User: A methionine sits on a helix of the target, among the hydrophobic side chains of the site. How does this minibinder meet it? The target is a Holliday junction DNA helicase RuvA C-terminal domain-containing protein from Flavobacteriales.

Target: MGAKTAQRIIVDLQDKLGKSSDVKISAVVNNKVKDETLSALTMLGFNKNQAEKTVVKILKSNPEINVEQAIKEALKLL

Starting binder: MTEEKDRVSKYVKAFLNFIEKYRKRKGGGGSEEIEELAREAVEVVYRKAEQGNADEVLDVLSKALARIVRIISKKQ

Advisor: That is Met43, which forms a nonpolar patch with Leu44, Phe46, Ile71 and Leu75. The binder covers it with Tyr11, Ala14, Phe15 and Phe18 from helix 1 and Leu58, Leu65, Val69 and Ile72 from helix 3, with salt bridges alongside. All structures and outcomes here are computed from models of the interface, not measured. Each design is built on and compared with the best so far, the incumbent.

User: What does Arg7→Gln + Leu65→Arg do to the binder?

Advisor: It scores far below the starting design. Leu65 rests against the target's Leu44 and Ile71, while Arg7 only grazes the target's C-terminal end. The mutant cannot be placed reliably, so its contacts are unknown. Burying a charge in the nonpolar patch is a likely cause.

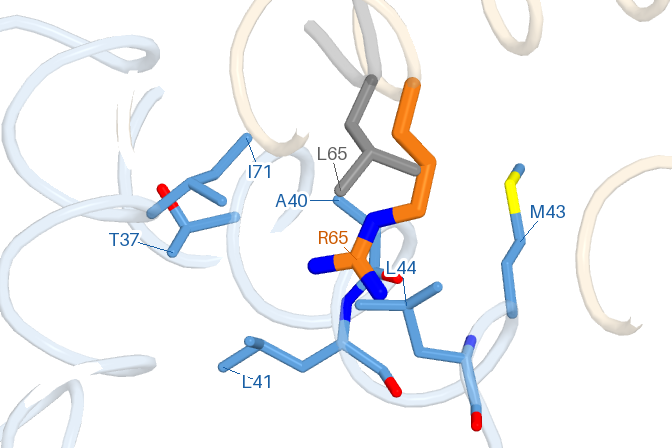
Leu65→Arg overlaid on the earlier pose near target Leu44 and Ile71, with the old side chain gray, the new one orange and target residues blue. Only one of the repeated predictions is pictured each time, with dashes for its possible hydrogen bonds; a bond that most other predictions lack is treated as absent in the text.

User: And Tyr11→Trp + Phe15→Tyr + Leu58→Arg + Val69→Gly?

Advisor: Computed binding drops sharply. Trp11 still meets the target's Phe46 and Leu75 but loses the hydrogen bond to the Leu75 backbone. Gly69 gives up valine's packing against Glu36, Ser39, Ala40 and Met43, Arg58 trades Lys72 for Lys76, and Tyr15 hardly reaches Leu44. The binder shifts and its Asp55 loses its salt bridges, so the damage may have several sources.

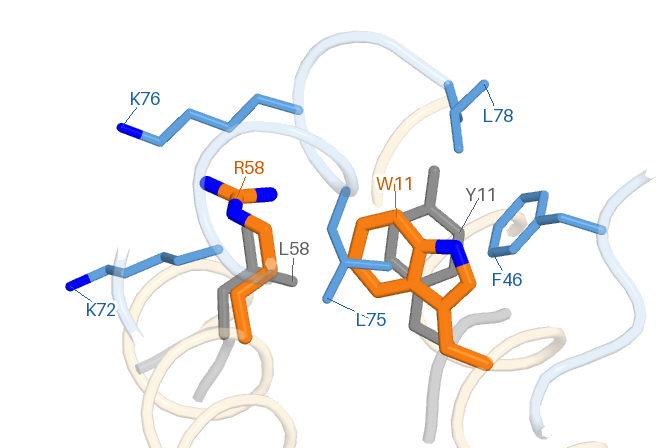
Tyr11→Trp and Leu58→Arg beside target Phe46, Lys72, Leu75 and Lys76.

User: What about Ala66→Ile + Ile68→Glu, in helix 3?

Advisor: That is a predicted loss. Ile66 adds contact with the target's Val67, but Glu68 puts a carboxylate against nonpolar Met43. The pose moves, costing binder Tyr11 its Phe46 contact and hydrogen bond, and bringing binder Asp59 near the target's Glu68, where the like charges may repel.

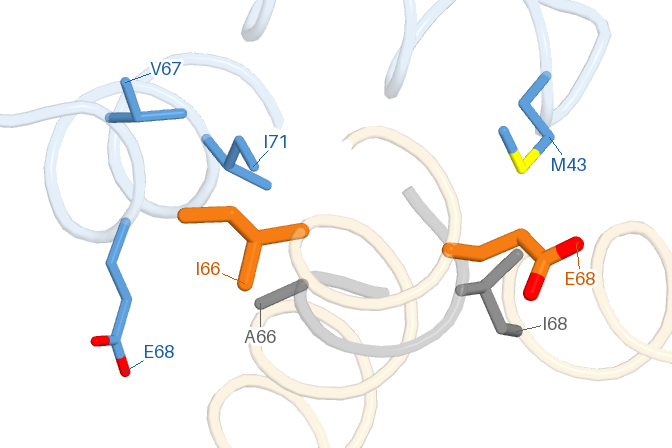
Ala66→Ile + Ile68→Glu near target Met43, Val67 and Glu68, with the old binder overlaid on the new pose.

User: How does Arg7→Lys + Asn53→Gly + Ile72→Met + Ser73→Lys fare?

Advisor: It scores about level with the starting design, which stays the incumbent. Lys73 gains a salt bridge to the target's Glu36, and Met72 lies against Met43 as isoleucine does. Lys7 and the loop residue Gly53 make no lasting contact. An added salt bridge does not guarantee a net gain.

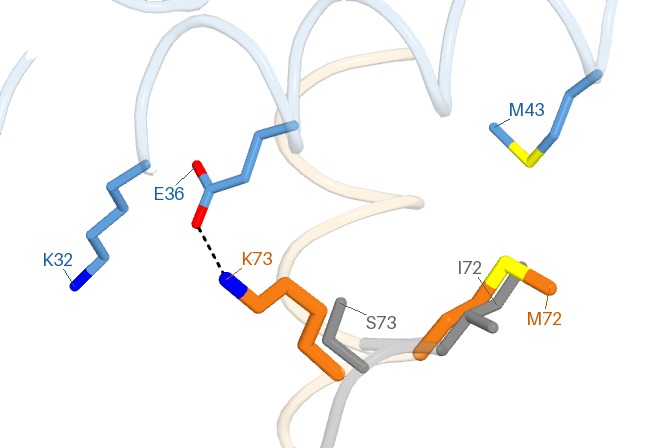
Ile72→Met and Ser73→Lys with target Lys32, Glu36 and Met43.

User: What happens with Phe18→Arg + Leu58→Tyr + Ser62→Lys + Arg70→Asn?

Advisor: The set is predicted to destabilize the complex severely, and no dependable pose emerges. In the incumbent, Phe18 covers the target's Met43, Leu58 and Ser62 fit against Lys72, and Arg70 pairs with Glu68. A long, positive Lys62 could crowd and repel Lys72, though any of these mutations may contribute.

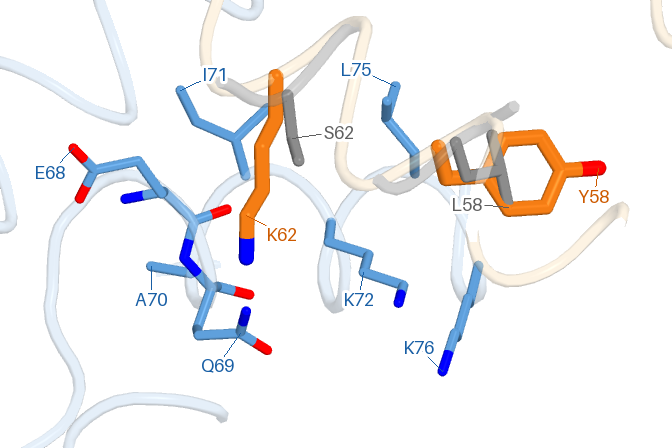
Ser62→Lys and Leu58→Tyr overlaid on the earlier pose, near target Glu68, Ile71, Lys72 and Leu75.

User: And Ala66→Gln + Val69→Lys?

Advisor: This brings a large predicted loss. Ala66 sits against the target's Glu68, and Val69 nestles among Glu36, Ser39, Ala40 and Met43. The mutant's placement is too uncertain to read, but a space suited to compact valine probably accommodates a long, charged lysine poorly.

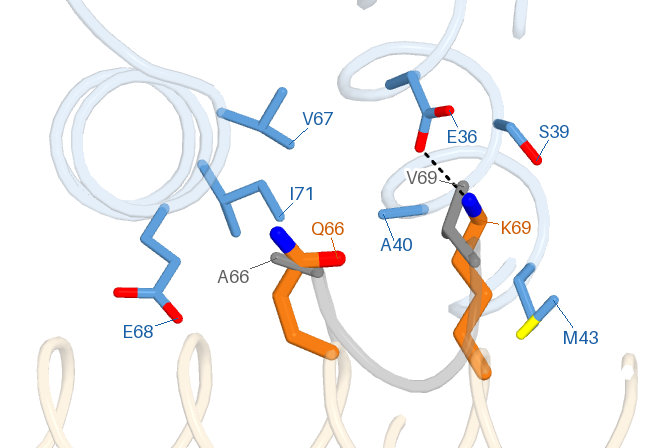
Val69→Lys and Ala66→Gln with target Glu36, Ala40, Met43 and Glu68.

User: What of Phe18→Ile + Glu36→Arg + Gln51→Arg + Ser62→Ala?

Advisor: Computed binding is essentially unchanged, so the incumbent stands. Ile18 still touches the target's Met43. Ala62 loses serine's hydrogen bond to the Glu68 backbone but stays against Ile71 and Lys72, suggesting that small size matters more here than the hydroxyl. Binder positions 36 and 51, in helix 2, lie outside the interface.

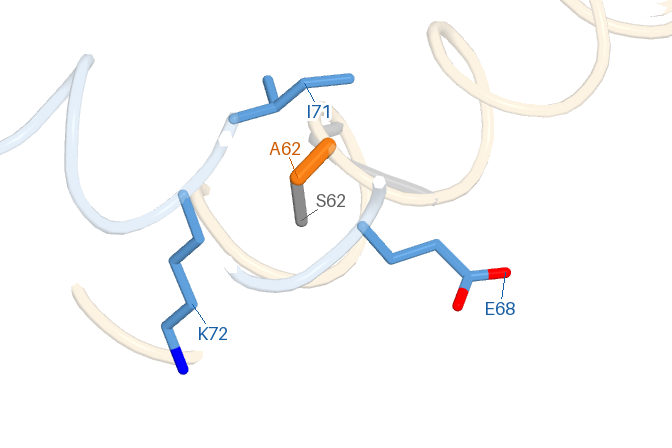
Ser62→Ala beside target Glu68, Ile71 and Lys72.

User: What does Val45→Leu + Ala49→Met do?

Advisor: It scores above the starting design and becomes the incumbent. Neither helix 2 position has steady contact with the target, before or after, although binder Ile68 now settles against the target's Met43. Larger hydrophobic side chains may adjust the binder's own packing, but the contacts do not establish why.

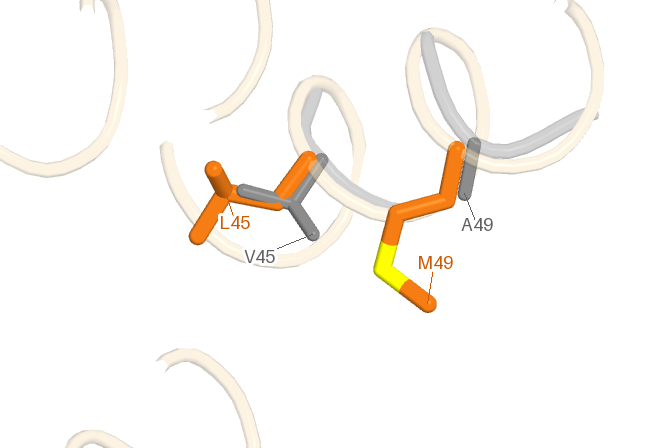
Val45→Leu + Ala49→Met, with the old binder overlaid on the new pose and no target residue close enough to draw.

User: And Arg7→Lys + Tyr11→His + Glu33→Ala + Ala66→Leu?

Advisor: Computed binding goes up, and all four carry forward. Leu66 reaches beyond the target's Glu68 to Glu36 and Val67, plausibly filling space that alanine leaves empty. Lys7 keeps the incumbent's hydrogen bond to the Lys76 backbone and adds contact with Leu78. His11 preserves tyrosine's contacts, and Ala33 is off the interface. Binder Asp55 and Arg70 lose salt bridges to Lys76 and Glu68, respectively. No single mutation can take the credit.

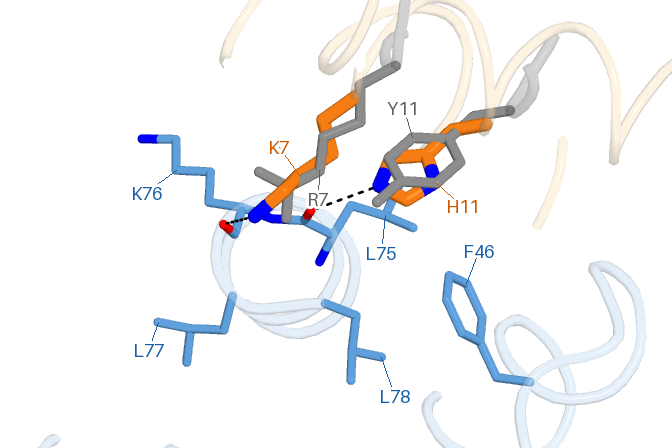
Tyr11→His and Arg7→Lys with target Phe46, Leu75, Lys76 and Leu78.

User: How about Asp6→Arg + Ser73→Lys?

Advisor: The pair is predicted to stabilize the complex and gives the new incumbent. Where serine makes no steady contact, Lys73 forms a salt bridge with the target's Asp35. Position 6, in helix 1, stays off the interface. The bridge may help, but Lys73 also appears in an earlier, level design, paired with Glu36, so context or Arg6 could matter.

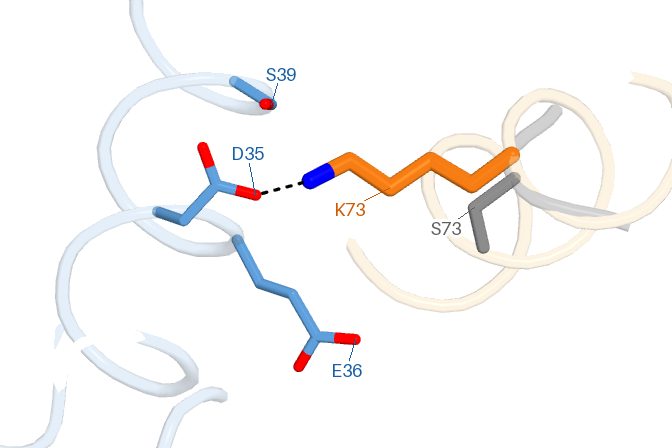
Ser73→Lys near target Asp35, Glu36 and Ser39.

User: What comes of Phe18→Leu + Leu58→Ile + Leu65→Ile + Leu66→Val?

Advisor: It scores far below the incumbent. Ile65 exchanges the target's Met43 for Ile71, and Val66 no longer reaches Glu36, while Leu18 adds Leu44 and Ile58 keeps its partners. Binder Asp55, Asp59 and Ser62 all lose interactions with the target's Lys72. Side chains that branch near the backbone may fit helix 3 poorly, even though they remain hydrophobic.

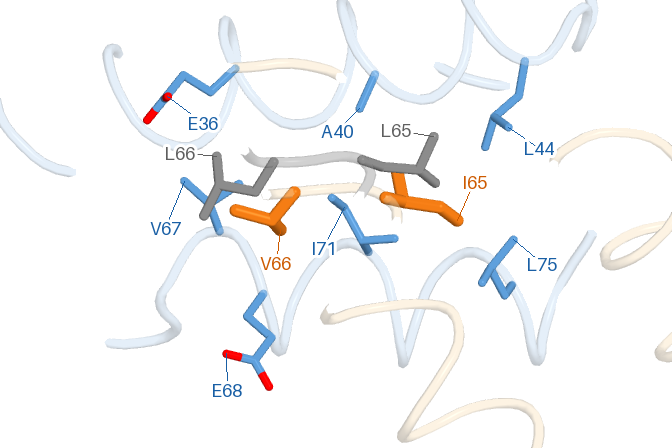
Leu65→Ile and Leu66→Val among target Glu36, Leu44, Val67, Glu68 and Ile71.

User: And His11→Tyr + Ile19→Leu?

Advisor: Computed binding goes down. Tyr11, like histidine, lies against the target's Phe46 and Leu75 and hydrogen-bonds to the Leu75 backbone. Position 19, also in helix 1, has no steady target partner either way. The contacts leave this loss unexplained.

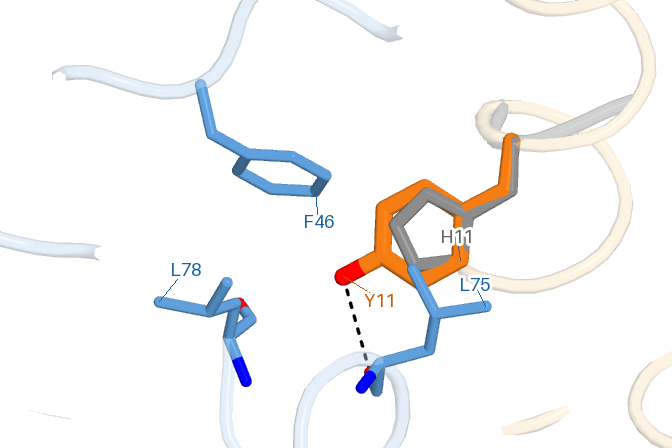
His11→Tyr near target Phe46, Leu75 and Leu78, with the old binder overlaid on the new pose.

User: What about Glu3→Tyr + His11→Tyr?

Advisor: This too is a predicted loss. Binder position 3 stays clear of the target, and position 11 keeps the same partners. Because both designs share Tyr11, the smaller histidine seems to suit this spot better in the incumbent.

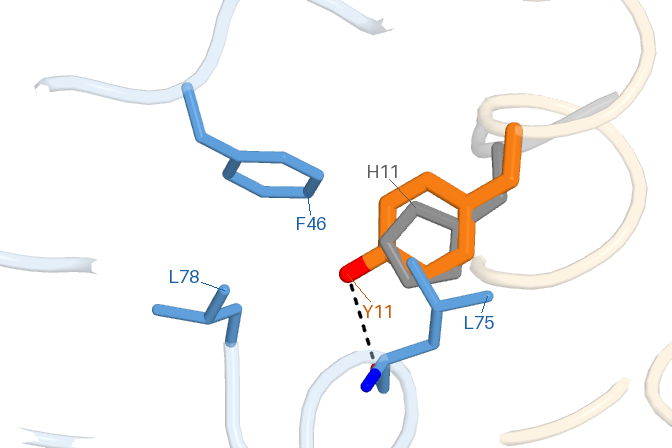
His11→Tyr beside target Phe46, Leu75 and Leu78.

User: How does Phe15→Trp + Ile68→Val do?

Advisor: Computed binding falls steeply. Phe15 by now only brushes the target's Leu44, and Trp15 merely skims Met43 and Leu44. Val68 retains isoleucine's contact with Met43. Such small differences do not account for the drop; disturbed packing within the binder is one possibility.

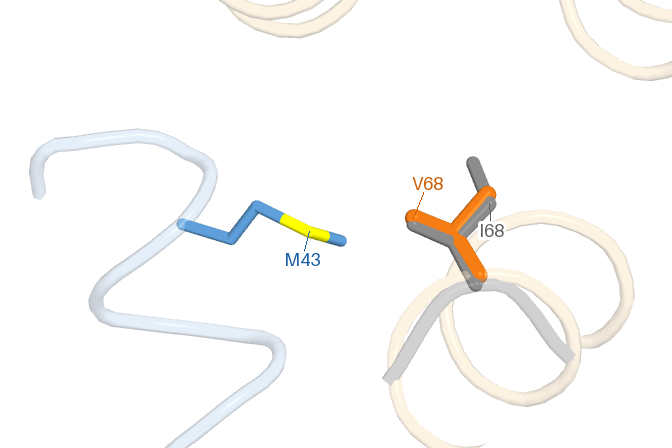
Ile68→Val next to target Met43.

User: And Phe15→Asp + Ile68→Lys + Arg70→Met + Lys73→Glu?

Advisor: These are predicted to destabilize the complex greatly, leaving no trustworthy pose. The incumbent's Arg70 and Lys73 pair with the target's Glu36 and Asp35; methionine cannot form such a bridge, and glutamate would face a like charge. Asp15 and Lys68 also put charges where hydrophobic residues border Leu44 and Met43. Each change could hurt.

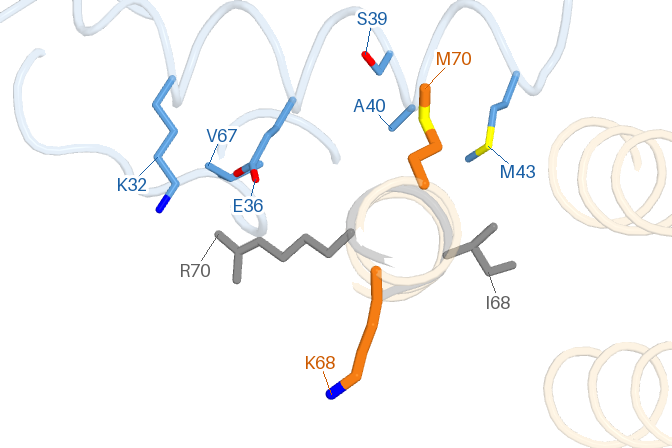
Arg70→Met and Ile68→Lys overlaid on the earlier pose, near target Lys32, Glu36 and Met43.

User: What does His11→Tyr + Ile68→Phe give?

Advisor: It scores below the incumbent. Phe68 still meets the target's Met43 and Tyr11 keeps histidine's partners, but binder Lys7 loses its contact with Leu78, and binder Leu65 its contact with Met43. This again fits a preference for His11, though the bulkier Phe68 may share the blame.

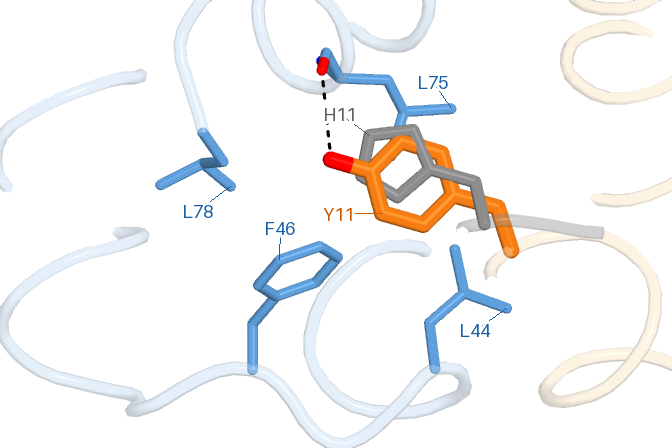
His11→Tyr with target Leu44, Phe46, Leu75 and Leu78.

User: Which design is best overall, and what does this target want from a binder?

Advisor: The best carries Asp6→Arg + Arg7→Lys + Tyr11→His + Glu33→Ala + Val45→Leu + Ala49→Met + Ala66→Leu + Ser73→Lys. It scores far above the start, and its interface is predicted with confidence.

Final binder: MTEEKRKVSKHVKAFLNFIEKYRKRKGGGGSEAIEELAREAVEVLYRKMEQGNADEVLDVLSKALLRIVRIIKKKQ

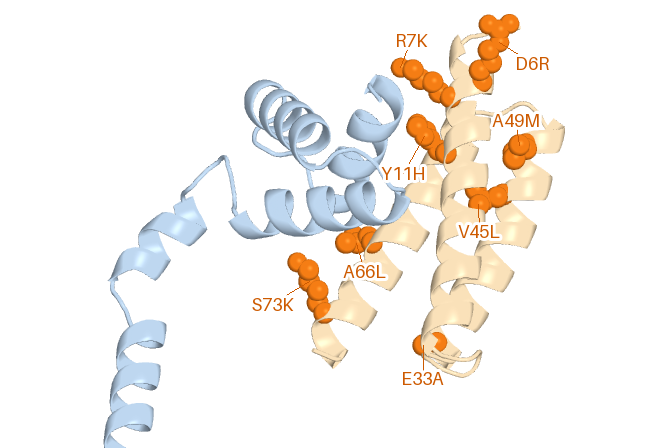
The whole final complex, with the target pale blue, the binder pale orange and side chains that differ from the start as orange spheres.

The predictions favor a closely fitted hydrophobic face. Binder Ala14, Phe18, Leu65, Ile68 and Val69 cover the target's Met43 and Leu44, Leu58 and Leu61 meet Leu75, and Leu66 spans Glu36, Val67 and Glu68. Binder position 62 appears to suit a small residue, serine or alanine. In helix 1, His11 and Lys7 hydrogen-bond to the backbone at the target's C-terminal end, with histidine apparently preferred to tyrosine.

Around that face, the predictions favor complementary charges: binder Asp55 and Asp59 toward the target's Lys72, and binder Arg70 and Lys73 toward Glu36 and Asp35. Away from the interface, they favor Leu45 and Met49 as a pair.

Since mutations come in groups, the things to avoid are inferences: charges at binder positions 15, 65, 68 or 69, glycine at 69, a long side chain at 62, and the assumption that similar hydrophobic residues are interchangeable.